# A minibinder against a calcineurin-like phosphoesterase domain

The surface covered by this binder was a patch of loops and helical segments where aromatic rings lay among charged and polar side chains. It belonged to a calcineurin-like phosphoesterase domain-containing protein from Pseudomonadota. All structures and binding outcomes described here were computed by a model, and none was measured.

Target sequence: MKIAIITDIHHGPKSHTKETGWDGLPAMEAFVDHANAIGADLVLDLGDHISDSDHATDVRAATEVANALARFNGPRYHVVGNHDVVNLSLADNEDIFGQSMASQVFDLGSARLILWQPDVDIGRPGGFAPTTDALPWLVETLKADTKPAIIATHVPLSGHSQIGNFYFQNNAQFSTYPDHAEVRRAVEATGNAAMWLSGHVHWNTVTPIAGIQHITIQSMSERFTTAPAAANAFAVLEIADGLADLTVHGNDPFHAKLTFGRSGDRPWLSPMGVFGSDEVAAERENA

Starting binder, 92 residues: MHLEFLDSLSGEVVTEPIPGRQYKIVIRVDEDDDDFDGDPDAFIFKVVDKLHDEGIYAQSVTEDYDEENKRYIFTFSVPEREIRKYEERIAQ

In silico complex, binder last:
Amino acid sequence: MKIAIITDIHHGPKSHTKETGWDGLPAMEAFVDHANAIGADLVLDLGDHISDSDHATDVRAATEVANALARFNGPRYHVVGNHDVVNLSLADNEDIFGQSMASQVFDLGSARLILWQPDVDIGRPGGFAPTTDALPWLVETLKADTKPAIIATHVPLSGHSQIGNFYFQNNAQFSTYPDHAEVRRAVEATGNAAMWLSGHVHWNTVTPIAGIQHITIQSMSERFTTAPAAANAFAVLEIADGLADLTVHGNDPFHAKLTFGRSGDRPWLSPMGVFGSDEVAAERENA
Amino acid sequence: MHLEFLDSLSGEVVTEPIPGRQYKIVIRVDEDDDDFDGDPDAFIFKVVDKLHDEGIYAQSVTEDYDEENKRYIFTFSVPEREIRKYEERIAQ
């Protein structure tokens, strides 16, 4: 199974790429041409299609993104990012991309794709709201089928380190949801997740936790790791024979070969207690 | 552009930078400023590009919002050697 992945395109007149001479439309065309040429089974879009400006501008920019991606000769799956909902409603995004933007699950044969779409509105200075209302659906969906699940979100929930990230190292409230640890533990408890694909943080990471491969994919347009040039990035993920082979193309190339399967089938030991703690000794002393 | 560098601990304007230390460039912009254009991400890169034109390479940025004055505050971290490079260049 081959998945072609694009994220954080940030198309539109407010894009920071304007000063570089880089243009998202030819880059999206090259992505779609590549996905068609390799015979990808689907395109997965992880959100932040646009750099938000105003309603009318955002409709035009998002429509340009949707039209470019629609040239792919197969199914497309879309997630909204925080920039996609500043001036556009979810209904606007649904009309433009031709897909419900509610959380959904799709059967891919050997795996399931779960588009989990908790609220991506981002406040300043506070960041994201907790996922409280959205989490029960994710857990029930994971429990309903033991087929390995690929979870796709705009925002990563692993809680992985942002050390060295130009923006998110010092602005971590914008990097993930405040309840990310509770979400991660709830998903782990089901044993049915295999992989978690996200964008938002604009750099490539792989963080395996409790048998789940948490992956963030480089932004198509961002410059955090490629300044002054845009990353010009997209990814191809190939899953076969219990392995996932991830290739990120562009100016920040990245490759990883990972195990792929239900987290419950992997023998991960529970974290040990705090070094030097002696709760048993403390209890004997209090006796 | 004329830059001021601040001590990371005291917040005071630096007069004698210490090798191996990090310092700050603080940029304040009203949220309705025409140059800000309502987008913190794009504005950060406008500043990064201008700093690069001066030969200054910041290692990170902190974004804050001053609710009382309705302005953004962007604090860029730079190592001591960037201050020396800048001072030598403007002294010419």
């Amino acid at each position: 199974m081959k998945i072609a992945i694009i994220t954080d395109i940030h198309h539109g007149p407010k894009s920071h790429t304007k000063e570089t001479g880089w243009d998202g439309l030819p880059a999206m065309e090259a992505f779609v041409d590549h996905a068609n040429a390799i015979g990808a089974d689907l395109v997965l879009d992880l959100g932040d299609h646009i750099s938000d400006s105003d309603h009318a501008t955002d409709v035009r920019a998002a429509t340009e993104v949707a039209n470019a991606l629609a040239r792919f000769n197969g199914p497309r799956y879309h997630v909204v990012g925080n920039h996609d909902v500043v001036n556009l409603s979810l209904a606007d995004n649904e009309d433009i991309f031709g897909q419900s933007m509610a959380s959904q699950v799709f059967d891919l044969g050997s795996a399931r794709l779960i588009l989990w779409q908790p609220d991506v509105d981002i406040g300043r200075p506070g960041g994201f709201a907790p996922t409280t209302d959205a989490l029960p659906w994710l857990v029930e969906t994971l429990k309903a089928d033991t087929k390995p699940a690929i979870i796709a979100t705009h925002v990563p929930l692993s809680g992985h380190s942002q050390i060295g990230n130009f923006y998110f190292q010092n602005n971590a409230q914008f990097s993930t949801y405040p309840d990310h640890a509770e979400v991660r533990r709830a998903v782990e408890a089901t044993g049915n997740a295999a992989m978690w694909l996200s964008g938002h943080v604009h750099w490539n990471t792989v963080t395996p936790i409790a048998g789940i491969q948490h992956i963030t994919i480089q932004s198509m347009s961002e410059r955090f790791t490629t300044a002054p040039a845009a990353a010009n990035a997209f990814a191809v993920l190939e899953i076969a024979d219990g392995l996932a082979d991830l290739t990120v193309h562009g100016n920040d190339p990245f490759h990883a070969k990972l195990t792929f399967g239900r987290s419950g089938d992997r023998p991960w030991l529970s974290p040990m207690g705090v070094f030097g703690s002696d709760e048993v000794a403390a209890e004997r002393e209090n006796a | 552009m004329h830059l001021e560098f601040l001590d990371s601990l005291s917040g005071e304007v630096v007069t004698e930078p210490i090798p191996g230390r990090q310092y700050k460039i603080v940029i304040r912009v009203d949220e309705d400023d025409d140059d800000f254009d309502g987008d913190p991400d794009a504005f950060i890169f406008k500043v990064v590009d201008k700093l690069h034109d001066e030969g200054i390479y910041a290692q990170s940025v902190t974004e804050d919002y001053d609710e009382e004055n309705k302005r953004y505050i962007f604090t860029f971290s730079v190592p001591e050697r960037e201050i020396r490079k800048y001072e030598e260049r403007i002294a010419q």

The binder met this surface mainly through its first helix and third strand. On the helix, I44 and V48 rested against target Y167 and F166 respectively, F45 lay against target H16, E222 and F224, and D49 paired with target R223. The strand, from S60 to E63, ran past target F166, Y167, N170 and N171 and reached R124. Each variant was made by changing the running best, initially this starting binder.

## A58->E

The loop change A58->E decreased predicted affinity. Alanine had only grazed target F166, and with glutamate the model could not place the binder reliably. A charge beside the aromatic ring was probably unfavorable, and alanine stayed.

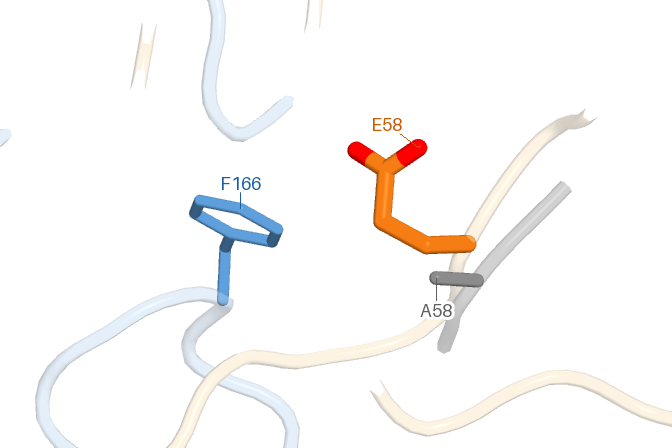
A58->E beside target F166, with the old side chain in gray, the new one in orange and the target in blue. Only one of the repeated predictions is pictured each time, with dashes for its possible hydrogen bonds; a bond that most other predictions lack is treated as absent in the text.

## D41->K

With D41->K in the first helix, the design was far less likely to bind, by the model. Aspartate had made only glancing contact with target H16, yet the lysine variant had no dependable bound arrangement. So light a contact did not explain the loss, although reversed charge or added length may have contributed.

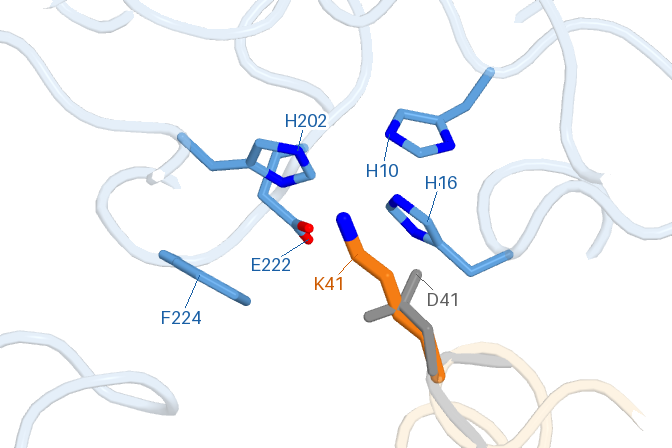
D41->K laid onto the earlier design's pose, among target H10, H16, H202, E222 and F224.

## D49->L

The helix change D49->L was predicted to weaken binding greatly. Aspartate had formed a salt bridge with target R223, and with leucine the binder's position became uncertain. The likely cost was leaving the arginine facing a hydrocarbon that could neither balance its charge nor accept its hydrogen bonds.

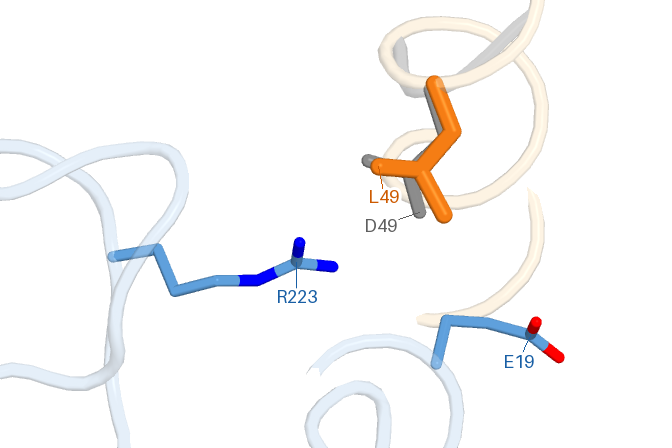
D49->L overlaid on the earlier design's pose, with target E19 and R223.

## T62->K

T62->K, on the third strand, increased predicted affinity and was carried forward. Lysine lay against target N170 as threonine had, while binder F45 gained contact with target F166. A small adjustment of the interface may have helped, but the contacts at position 62 offered no clear reason.

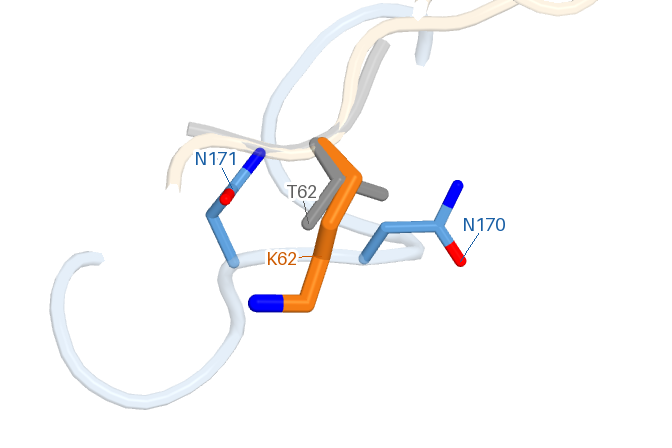
T62->K beside target N170 and N171.

## D41->E and H52->E

Two helix changes, D41->E and H52->E, together gave a better predicted binder, and both were kept. In the running best, D41 had touched target H16, hydrogen-bonded to H83 and formed a salt bridge with R124. Glutamate preserved the H16 and H83 contacts but lost the bridge.

Binder H52 had only brushed target R223, A227 and P228, whereas E52 settled against R223 in a salt bridge. Binder Y57 also gained contact with target A227, and binder F45 lost contact with R223. The new charge pair was a plausible source of the gain, but neither change was tested alone.

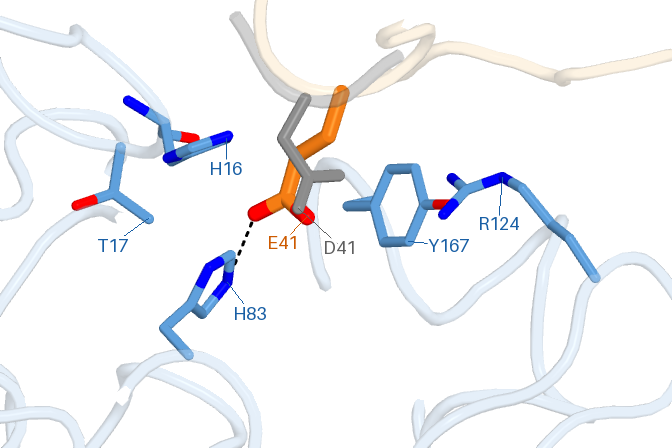
D41->E among target H16, T17, H83, R124 and Y167.

## V48->E

The variant carrying V48->E scored far below the running best. Valine had extended from the helix onto target F166, and the model found no convincing placement once glutamate replaced it. Burying a carboxylate against a phenyl ring would strip away its water with little in return, which probably accounted for the loss.

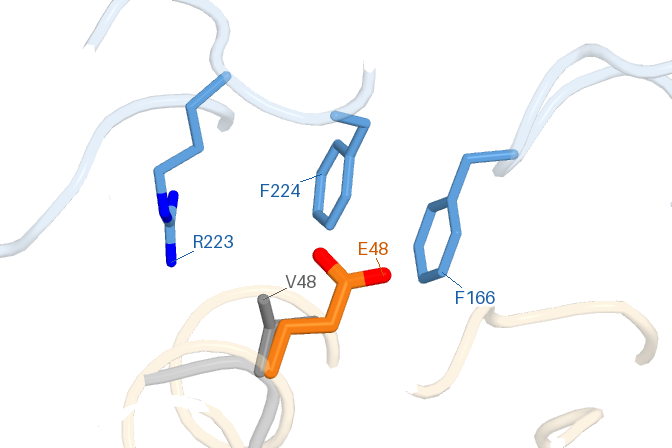
V48->E laid onto the earlier design's pose, with target F166, R223 and F224.

## F45->Y

F45->Y, also in the helix, was predicted to strengthen binding and became part of the running best. Phenylalanine had leaned on target H16 and F224. Tyrosine lay against H16 and E222 and hydrogen-bonded to both. Elsewhere, binder I44 reached target F166, and binder K62 gained a hydrogen bond to the backbone of target N170. The site appeared to suit a ring tipped with a hydroxyl, which can both donate and accept hydrogen bonds.

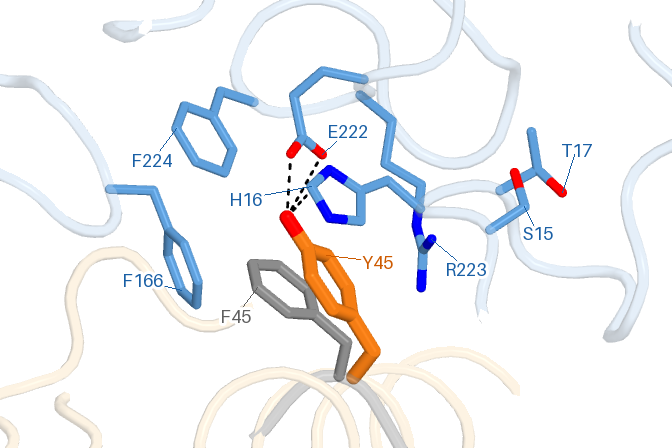
F45->Y among target S15, H16, T17, F166, E222, R223 and F224.

## V61->L

Predicted affinity decreased sharply with the strand change V61->L. Valine had nestled against target F166 and Y167, with backbone hydrogen bonds to F166 and N171. Leucine kept the ring contacts and the N171 bond but lost the bond between its main chain and that of F166.

Binder A58 gained contact with F166, but I44 lost it, S60 lost its hydrogen bond to target N170, and binder D39 came near the like-charged target D52. The larger side chain seemed to push the strand out of its close fit.

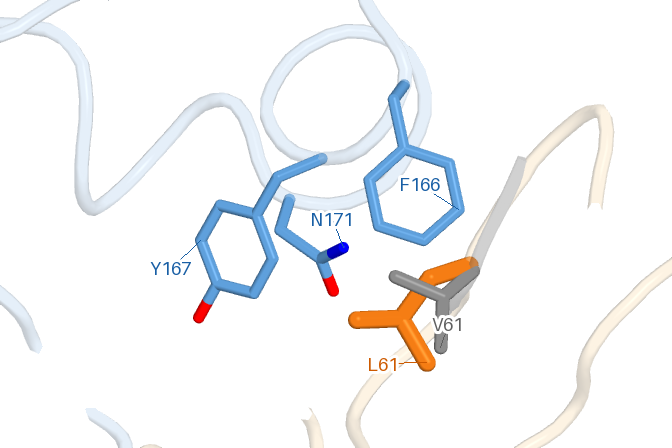
V61->L with target F166, Y167 and N171.

## I44->E

I44->E made a poorer predicted binder. From the helix, isoleucine had covered parts of target F166 and Y167, which glutamate scarcely reached, and binder D39 again approached target D52. As at position 48, the aromatic patch appeared to prefer a nonpolar partner.

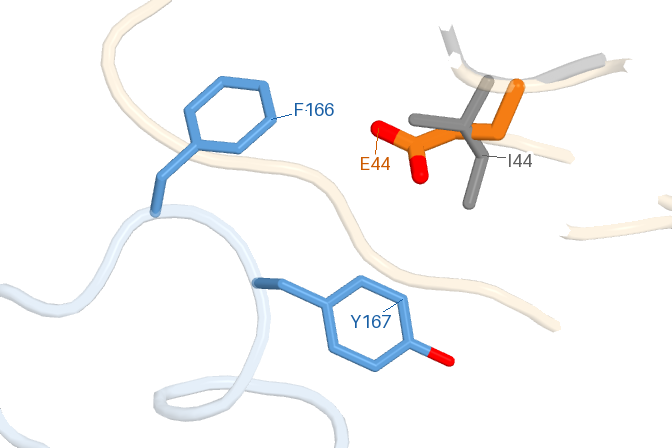
I44->E facing target F166 and Y167.

## V61->A

With V61->A, the design scored below the running best. Alanine preserved both backbone hydrogen bonds and still touched target F166, but no longer reached Y167. Binder I44 left F166, while Y45 and S60 lost their hydrogen bonds to target H16 and N170 respectively. Binder K46 and D49 gained contact with target E19, and binder D39 neared target D52. Taken with the leucine result, this suggested that valine was large enough to meet both rings yet compact enough to let the backbones pair.

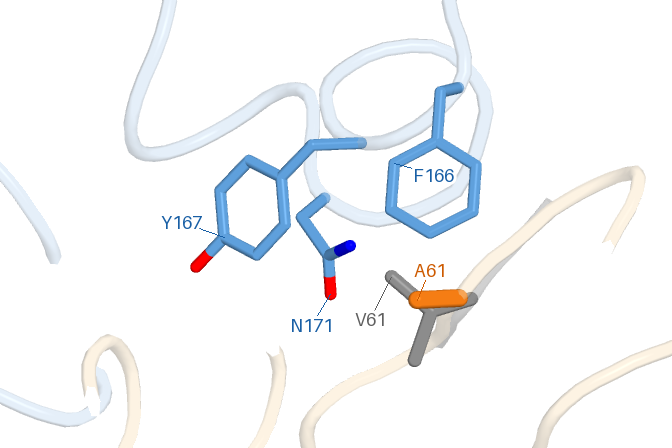
V61->A with target F166, Y167 and N171.

## E63->K

The charge reversal E63->K on the strand left the design far less likely to bind, by the model. Glutamate had made a salt bridge with target R124, a hydrogen bond to Y167 and a backbone hydrogen bond to N171. No trustworthy complex emerged with lysine, which would presumably repel the arginine and could not accept a hydrogen bond from the tyrosine.

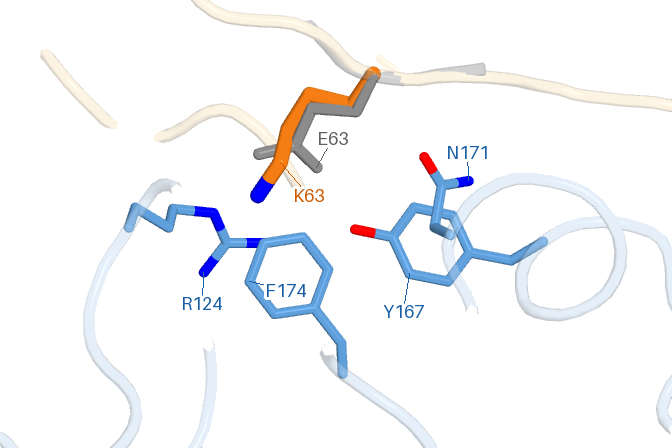
E63->K overlaid on the earlier design's pose, with target R124, Y167, N171 and F174.

## S60->W

A large decrease in predicted affinity followed S60->W. Serine had hydrogen-bonded from the strand to target N170, and the tryptophan variant could not be positioned with any certainty. The bulky indole probably lacked room where the two chains ran close, and it also removed the serine hydroxyl.

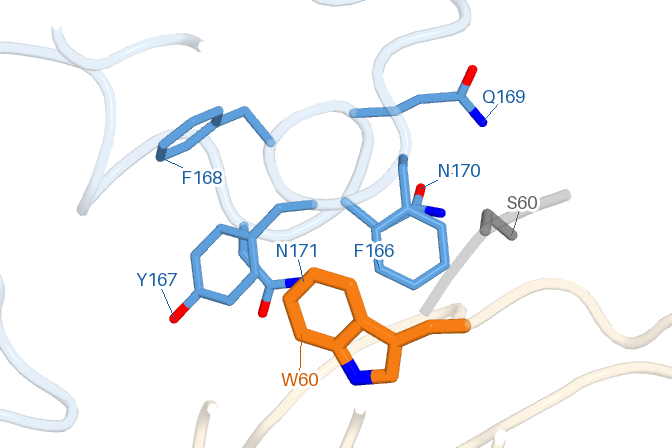
S60->W laid onto the earlier design's pose, beside target residues F166 through N171.

## E63->Q

E63->Q was predicted to weaken binding. Glutamine retained the hydrogen bonds to target Y167 and N171 but gave up the salt bridge with R124, and binder K62 lost its bond to the backbone of target N170. Charge therefore seemed to matter at position 63: a neutral side chain of similar shape carried a clear cost, and a positive one had carried a large cost.

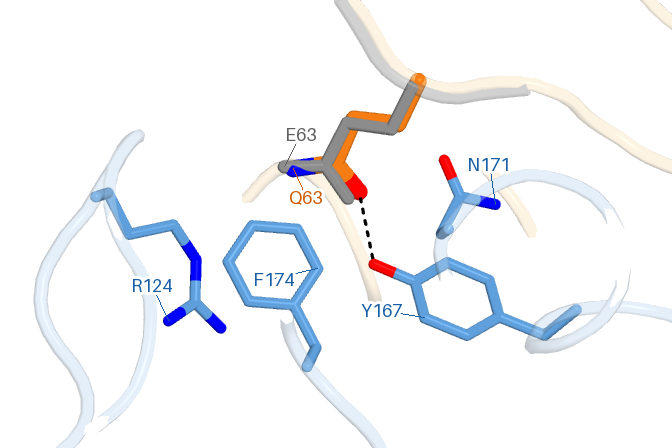
E63->Q with target R124, Y167, N171 and F174.

## I44->M and A58->L

Together, I44->M in the helix and A58->L in the loop left predicted affinity about the same, and neither was kept. Methionine touched target Y167 but let go of F166, while leucine made fuller contact with F166 than alanine had. Binder S60 lost its bond to target N170, and binder D39 neared target D52. Gains and losses may have cancelled, although the separate effects remained unknown.

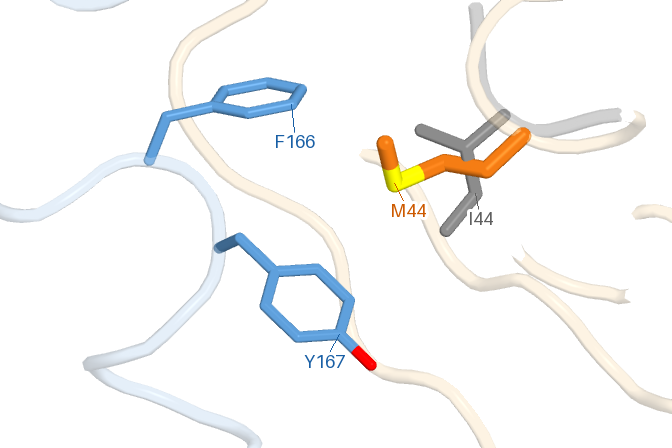
I44->M facing target F166 and Y167.

## D53->E and Y57->V

The variant combining D53->E in the helix with Y57->V in the loop scored about level with the running best and did not replace it. Aspartate had paired with target K18, and tyrosine had rested on target A227 and P228. Neither replacement held a lasting contact. Binder I44 also left target F166, Y45 lost its bond to target H16, and D39 approached target D52. These losses did not explain the unchanged outcome, which hinted that the contacts of positions 53 and 57 were dispensable.

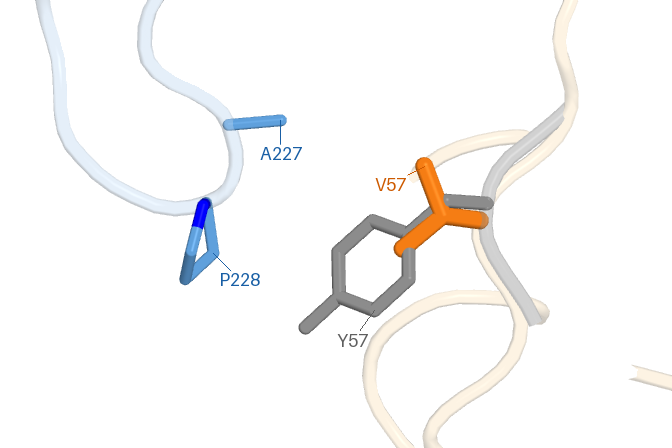
Y57->V beside target A227 and P228.

## The design with D41->E, F45->Y, H52->E and T62->K

The best design overall carried these four changes. It was a far better predicted binder than the start, and its interface was modelled with confidence.

Final sequence: MHLEFLDSLSGEVVTEPIPGRQYKIVIRVDEDDDDFDGDPEAFIYKVVDKLEDEGIYAQSVKEDYDEENKRYIFTFSVPEREIRKYEERIAQ

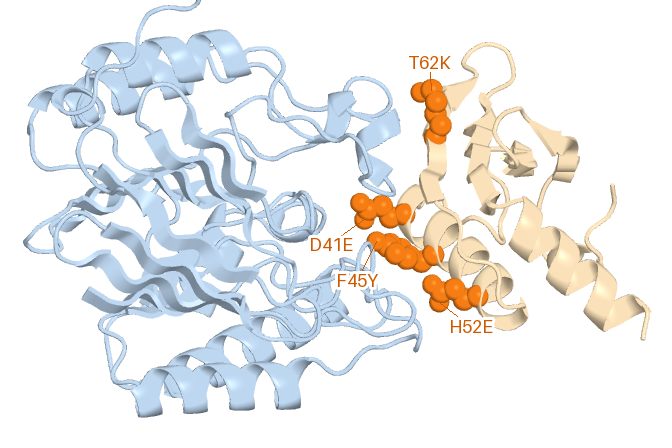
The whole final complex, with the target in pale blue, the binder in pale orange and side chains that differ from the start as orange spheres.

## What this target wanted from a binder

The predictions favored nonpolar cover for target F166 and Y167, supplied by binder I44, V48 and V61. Size mattered at position 61, where valine scored above both alanine and leucine and allowed main-chain pairing with F166. Beside it, a small polar S60 and a lysine at 62 suited target N170, while tyrosine at 45 offered hydrogen bonds to target H16 and E222.

Around this center, the model favored acids facing the target's arginines: E63 for R124 and D49 for R223. Binder E52, also facing R223, and E41, facing target H83, were supported only as a pair. Positions 53 and 57 appeared more tolerant.

The changes to avoid, by these predictions, were glutamate beside the aromatic patch at 44, 48 or 58, lysine at 41 or 63, loss of the acid at 49 or 63, and added bulk at 60 or 61.